Mutations in a minibinder against an ArnR1-like winged helix-turn-helix protein

The target is an ArnR1-like winged helix-turn-helix domain-containing protein from unclassified Nitrososphaerota. The site is mostly helical, mixing aromatic and aliphatic side chains with charged ones.

Target sequence: MSGELHIIDNILKQSVTGWGNRDWIDILENILETCENGSLKTHVKYRCNLGSQKTAQYMQFLQNHDLVESVRSSSSKLQMFKTTKTGKRYVEAYKQIERIFKER

Starting binder, 83 residues: NKEERDMAEIKKLIKELAELAPLIPAKDLKLVFKAGKAHMKNFYKENADKGITFDDGLIAFTRFFKKMLELEKKRVEAEKAAQ

In silico complex, binder last:
């Protein structure tokens, strides 16, 4: 509980003063899409244009809510991250909402 | 179970948003969307120590959108009546 509260607070604070004008929820959606078929943390960092510390914070938040899971590759020693069924459900809901509000 | 109920509630709310949005000027939709994203952020911040699920936040987020669009629809209707 207290660890998750700290992680949430850091994400919310940095989303206000962090990278450009991207909303934190758009960043979450981008990460979930990037991890749909499995992704390395370094790939998430580059695809979502995040610093290493922010990438770790977002990944911890997503794992804590079971939106992303850690996957082991038997052929490599690298930890992979894959969007869960719950995470995919969230992305689909967010996309439907975004489409409704999207400018022509 | 709770997951199924939450999914059904979210789907119902999304359908209601889709019915309301065409009644609202495009510039107002943009403002509501920005406000809704900020609202969800504030919701998690203010409820972080209350054991909320991620779906609880998504429902609150979507309900906020519905309320804002209902208010904008009422404003637009009032403006037409005043002409």
């Amino acid at each position: 509980m207290s660890g998750e509260l700290h992680i949430i607070d850091n994400i919310l604070k940095q989303s206000v003063t962090g990278w450009g004008n991207r909303d934190w929820i758009d960043i979450l959606e981008n990460i979930l899409e990037t991890c749909e078929n499995g992704s390395l943390k370094t790939h998430v960092k580059y695809r979502c244009n995040l610093g290493s510390q922010k990438t770790a914070q977002y990944m911890q938040f997503l794992q804590n809510h079971d939106l992303v899971e850690s996957v082991r590759s038997s052929s490599s020693k690298l930890q992979m991250f894959k969007t869960t069924k719950t995470g995919k459900r969230y992305v689909e809901a967010y996309k439907q909402i975004e489409r409704i509000f999207k400018e022509r | 179970n709770k997951e199924e109920r939450d999914m059904a509630e979210i789907k119902k709310l999304i359908k209601e948003l889709a019915e309301l949005a065409p009644l609202i000027p495009a510039k107002d939709l943009k403002l509501v969307f920005k406000a809704g994203k900020a609202h969800m952020k504030n919701f998690y911040k203010e409820n972080a120590d209350k054991g909320i699920t991620f779906d609880d936040g998504l429902i609150a987020f979507t309900r906020f959108f519905k309320k804002m669009l209902e208010l904008e629809k009422k404003r637009v209707e009032a403006e037409k009546a005043a002409q």

All structures here are computed, and each outcome comes from comparing predicted interfaces rather than from measurement. Each candidate is made from the parent sequence, the best design so far.

The first candidate is Phe33Ile + Phe54Ser + Leu58Met. On binder helix 2, Phe33 touches target Tyr94, Glu98 and Phe101; on helix 3, Phe54 meets target Phe61, His65, Leu67 and Tyr90, and Leu58 shares that tyrosine. The change sharply decreases predicted affinity. No reliable pose emerges, so the loss of two aromatic rings is only a plausible cause.

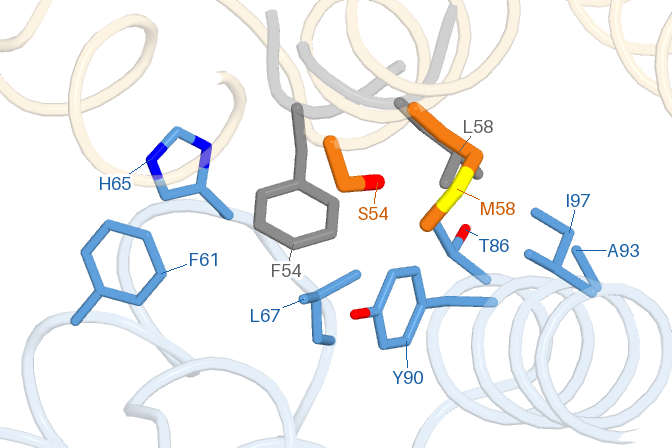
Phe54Ser and Leu58Met overlaid on the parent pose near target Phe61 and Tyr90, with old side chains gray, new ones orange and target residues blue. Dashes in these pictures mark polar contacts in a single prediction; the text goes by what most predictions agree on, which may be fewer bonds.

Tyr44Met + Leu58Phe alters a helix 2 tyrosine lying against target Trp24 and the leucine on target Tyr90. Honestly, the modelled mutant looks like a large improvement, and it becomes the parent sequence. Met44 keeps Trp24 and adds target Phe61, while Phe58 spans target Tyr90, Ala93, Tyr94 and Ile97. Both probably fill hydrophobic space better, though their contributions cannot be separated here.

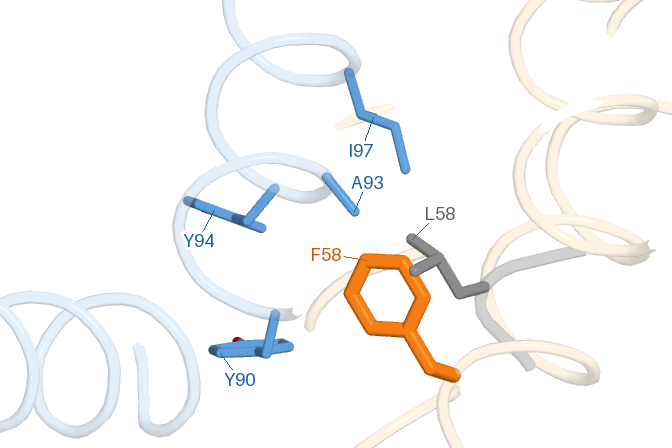
Leu58Phe among target Tyr90, Ala93, Tyr94 and Ile97.

Phe65Tyr adds a hydroxyl to a helix 3 ring resting on target Ile97 and Phe101. The prediction reads as affinity-neutral. Tyrosine keeps both partners, suggesting that the ring does the work.

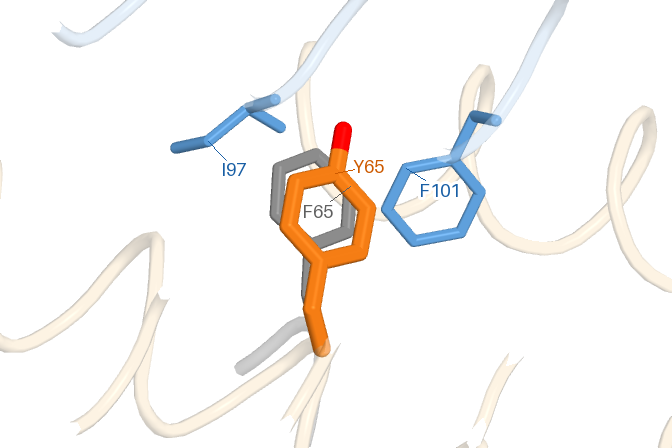
Phe65Tyr beside target Ile97 and Phe101.

Lys34Asn + Phe58Ile replaces a helix 2 lysine paired with target Asp23, along with the newly installed ring. Predicted affinity falls steeply. Asn34 has no lasting partner, Ile58 reaches only target Tyr90, and binder Met44 loses its packing. Both the missing charge and the smaller side chain may contribute.

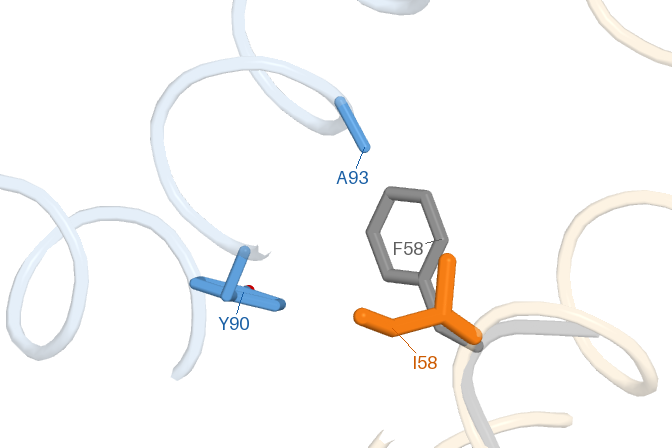
Phe58Ile near target Tyr90 and Ala93, with the parent overlaid on the new pose.

Glu3Arg reverses a charge on helix 1, where glutamate hydrogen-bonds to target Thr86 and pairs with target Arg89. This looks like an improvement in the model and is carried forward. Arg3 lies against Thr86 and forms a salt bridge with target Asp66, while binder Glu4 takes over Arg89. The extra pairing may explain the gain, despite binder Lys11 now sitting near that positive arginine.

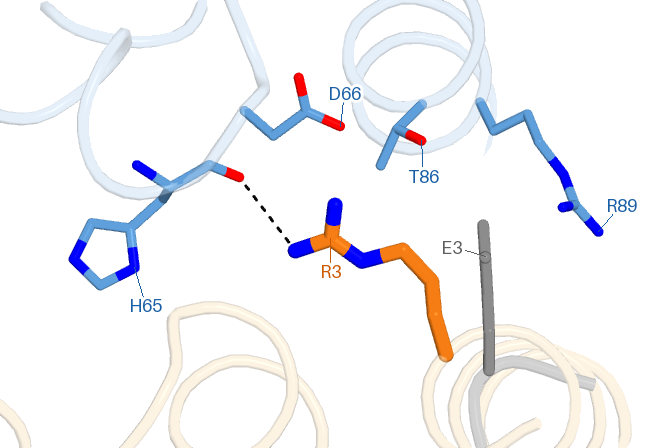
Glu3Arg with target Asp66, Thr86 and Arg89.

Arg3Glu + Phe61Met changes that arginine and the binder's own Phe61, which touches target Tyr94 and Ile97 from helix 3. The pair is computed to be affinity-neutral. Glu3 returns to target Arg89 and Met61 meets target Ile25. Since glutamate alone is less favorable, methionine may be compensating.

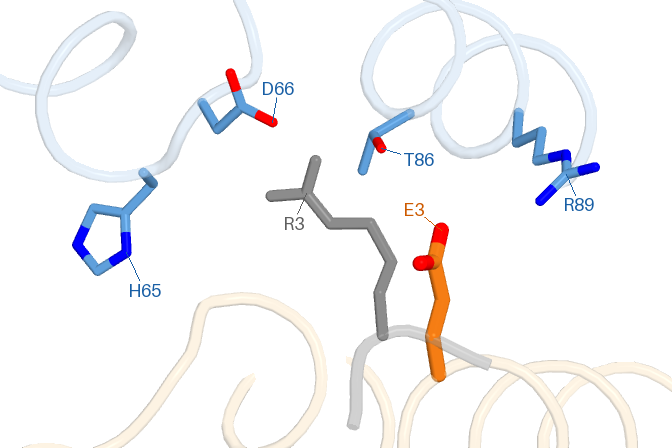
Arg3Glu with target Asp66, Thr86 and Arg89.

Arg3Asn + Ala35Phe replaces the partner of target Asp66 and a helix 2 alanine with no stable target contact. The change lowers predicted affinity. Neither new residue engages the target consistently, so the lost salt bridge is a likely cause, although Phe35 could matter indirectly.

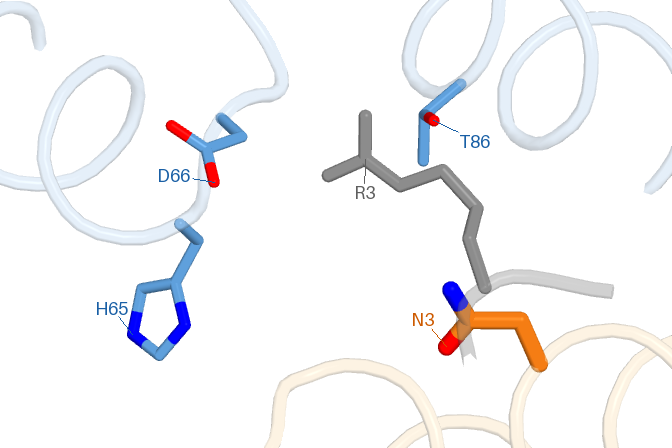
Arg3Asn near target His65, Asp66 and Thr86.

Ile14Tyr + Leu29Val alters a helix 1 contact with target Ala93 and Ile97 and a helix 2 contact with target Phe101. The modelled mutant looks like a big step backward. It cannot be placed confidently; tyrosine may be too bulky, or valine too short, but there are no contacts to check.

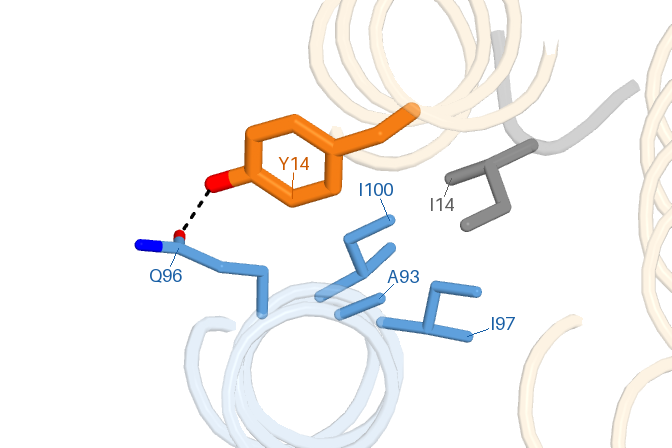
Ile14Tyr near target Ala93, Gln96, Ile97 and Ile100.

Asp55Ala + Phe61Met + Glu72Leu lies entirely on helix 3. Asp55 hydrogen-bonds to target Tyr90, binder Phe61 touches target Tyr94 and Ile97, and Glu72 has no regular partner. The prediction is affinity-enhancing, and this becomes the parent sequence. Ala55 only grazes Tyr90, Met61 contacts target Ile25 and Tyr94, and Leu72 reaches target Ile8. Broader hydrophobic coverage may outweigh the lost hydrogen bond, but no single mutation can be credited.

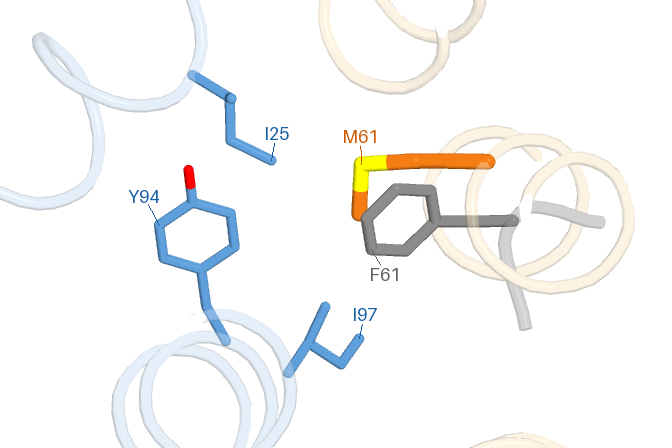
Phe61Met among target Ile25, Tyr94 and Ile97.

Ala18Glu + Ile52Ala changes a helix 1 residue against target Ile100 and a loop residue brushing target His65. Predicted affinity is essentially unaltered. Both contacts persist, suggesting that these positions have some latitude in size.

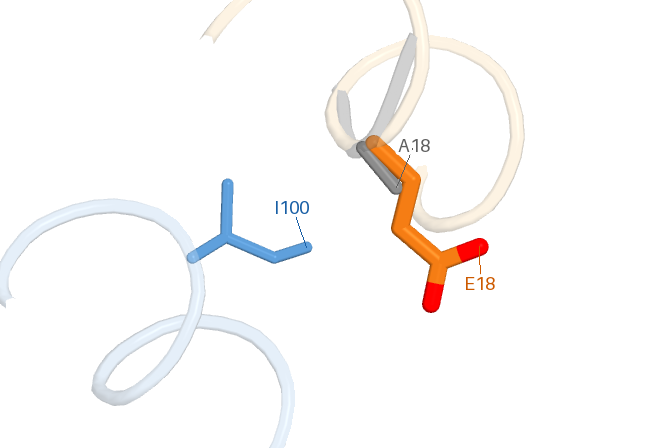
Ala18Glu beside target Ile100, with the parent overlaid on the new pose.

Next is Ile24Val + Lys34Leu + Phe58Gln. Loop residue Ile24 makes a backbone hydrogen bond to target Arg104, Lys34 meets target Ser15, Trp19 and Asp23, and Phe58 covers target Ile25 and the patch around Tyr94. In the model this is a step backward. Val24 keeps the bond, but Leu34 merely skims Ser15 and Gln58 retains only target Tyr90. Lost packing and the broken Asp23 salt bridge are the likely costs.

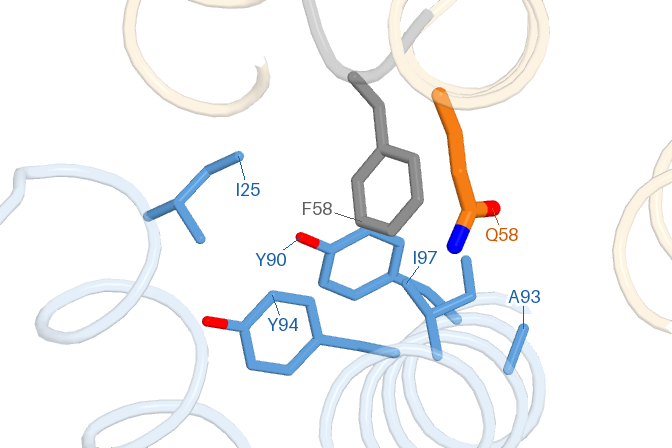
Phe58Gln among target Ile25, Tyr90, Ala93, Tyr94 and Ile97.

Arg3Glu + Leu31Asn + Ile52Leu changes the arginine on target Asp66 and Thr86, a helix 2 leucine on target Leu12 and Trp19, and the loop residue near target His65. The computed effect is neutral. Glu3 holds Thr86 and pairs with target Arg89, Asn31 keeps Leu12, and Leu52 stays marginal. One salt bridge may stand in for another here, though the contacts do not explain why arginine's earlier advantage disappears.

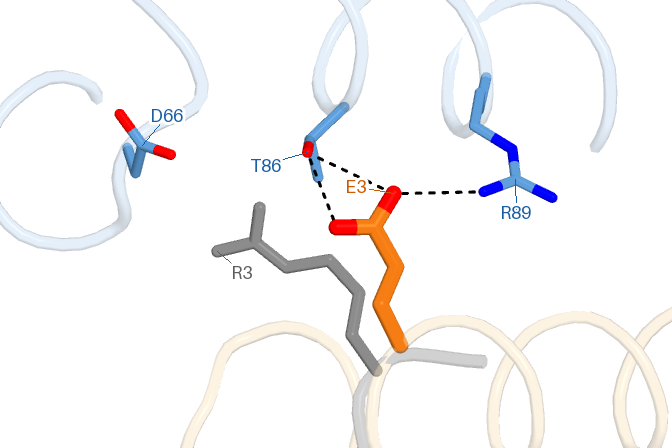
Arg3Glu near target Asp66, Thr86 and Arg89.

Phe58Tyr + Phe65Asp + Leu69Val runs along helix 3, where Phe58 covers its broad patch, Phe65 touches target Ile97 and Phe101, and Leu69 also meets Phe101. The change greatly decreases expected affinity. The binder shifts, Tyr58 keeps only Ile97, and the other two disengage. A carboxylate facing hydrophobic surface is probably costly, although all three may contribute.

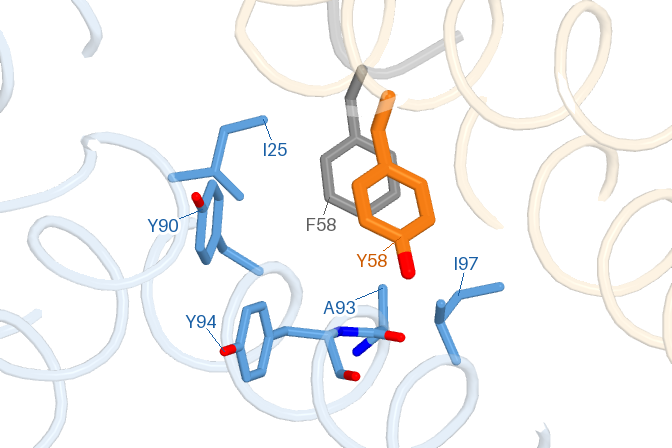
Phe58Tyr with target Ile25, Tyr90, Tyr94 and Ile97.

Phe54Trp enlarges the ring against target Phe61, His65, Leu67 and Tyr90. Honestly, the prediction looks like a wash. Tryptophan adds target Trp24, Ile25 and Leu28, but binder Met40, Met44 and Phe58 each give up some packing, so it may simply take space from its neighbors.

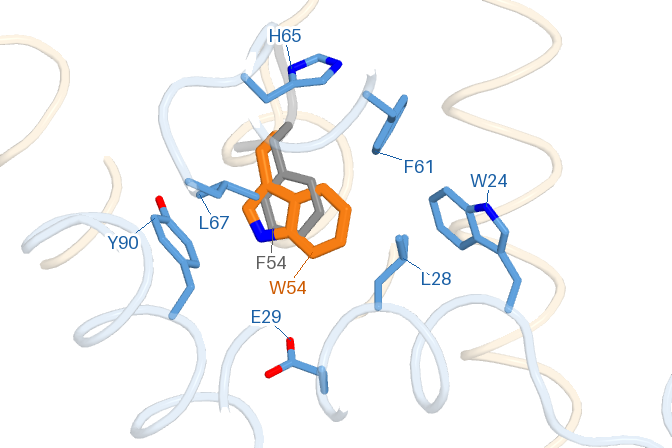
Phe54Trp among target Trp24, Leu28, Phe61, His65 and Tyr90.

Leu17Ile moves the branch point of a helix 1 side chain on target Ile100. It registers as neutral for predicted affinity. Ile17 also reaches target Phe101 while binder Ile14 loses target Gln96, apparently an even trade.

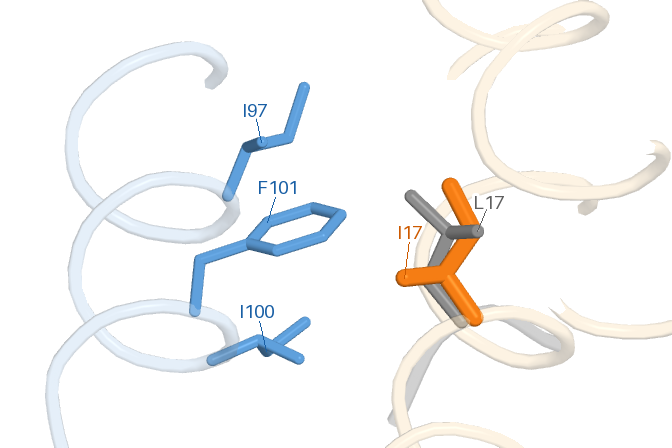
Leu17Ile beside target Ile97, Ile100 and Phe101.

Met7Gln + Phe65Glu + Leu72Tyr replaces a helix 1 methionine on target Arg89 and Tyr90, the ring on target Ile97 and Phe101, and the leucine on target Ile8. Predicted affinity drops sharply, and no dependable pose remains. Charge at binder position 65 is again a suspect, but is not tested alone.

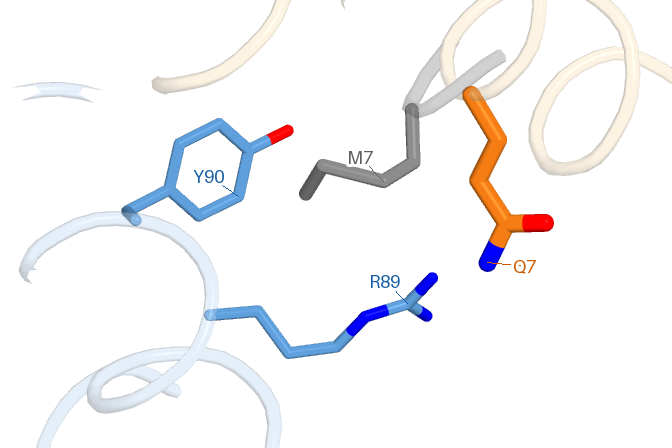
Met7Gln overlaid on the parent pose near target Arg89 and Tyr90.

Phe54Tyr + Arg75Met alters the ring beside target His65 and a helix 3 arginine that touches target Leu5 and pairs with target Asp9. The modelled mutant looks about as good as the parent sequence. Tyr54 keeps the ring's contacts and Met75 retains Leu5, suggesting that this salt bridge contributes little.

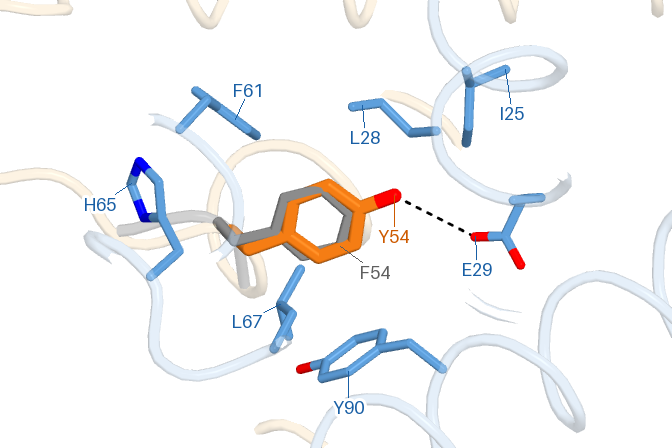
Phe54Tyr among target Phe61, His65, Leu67 and Tyr90.

The best design overall carries Glu3Arg + Tyr44Met + Asp55Ala + Leu58Phe + Phe61Met + Glu72Leu. Its interface is confidently modelled, and it is predicted to bind far better than the start.

Final sequence: NKRERDMAEIKKLIKELAELAPLIPAKDLKLVFKAGKAHMKNFMKENADKGITFADGFIAMTRFFKKMLELLKKRVEAEKAAQ

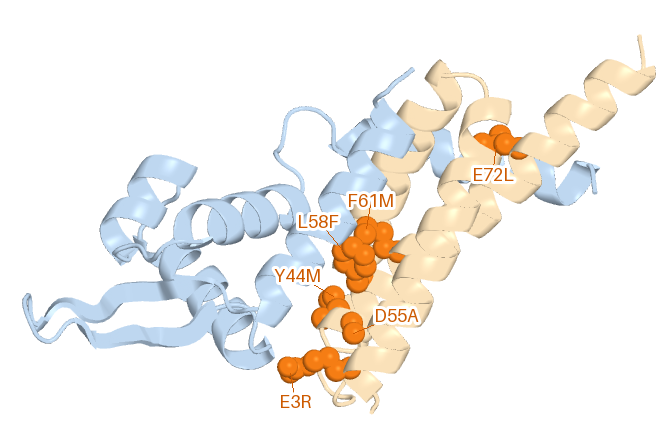
The final complex, with the target pale blue, the binder pale orange and side chains that differ from the start as orange spheres.

The predictions favor a broad hydrophobic face on binder helix 3. That means phenylalanine at 58 against target Tyr90, Ala93, Tyr94 and Ile97; phenylalanine, tyrosine or tryptophan at 54; and phenylalanine or tyrosine at 65 against target Ile97 and Phe101. Binder Met44, Met61 and Leu72 extend the nonpolar surface, though each arrives with other mutations. Among the binder's charges, Arg3 toward target Asp66 is favored, with glutamate tolerated in some combinations, and Lys34 toward target Asp23 seems worth keeping.

On the evidence of combined mutations, the predictions argue against acids at binder position 65, smaller or more polar residues at 58, removing the rings at 33 and 54, and pairing a bulkier residue at 14 with a shorter one at 29.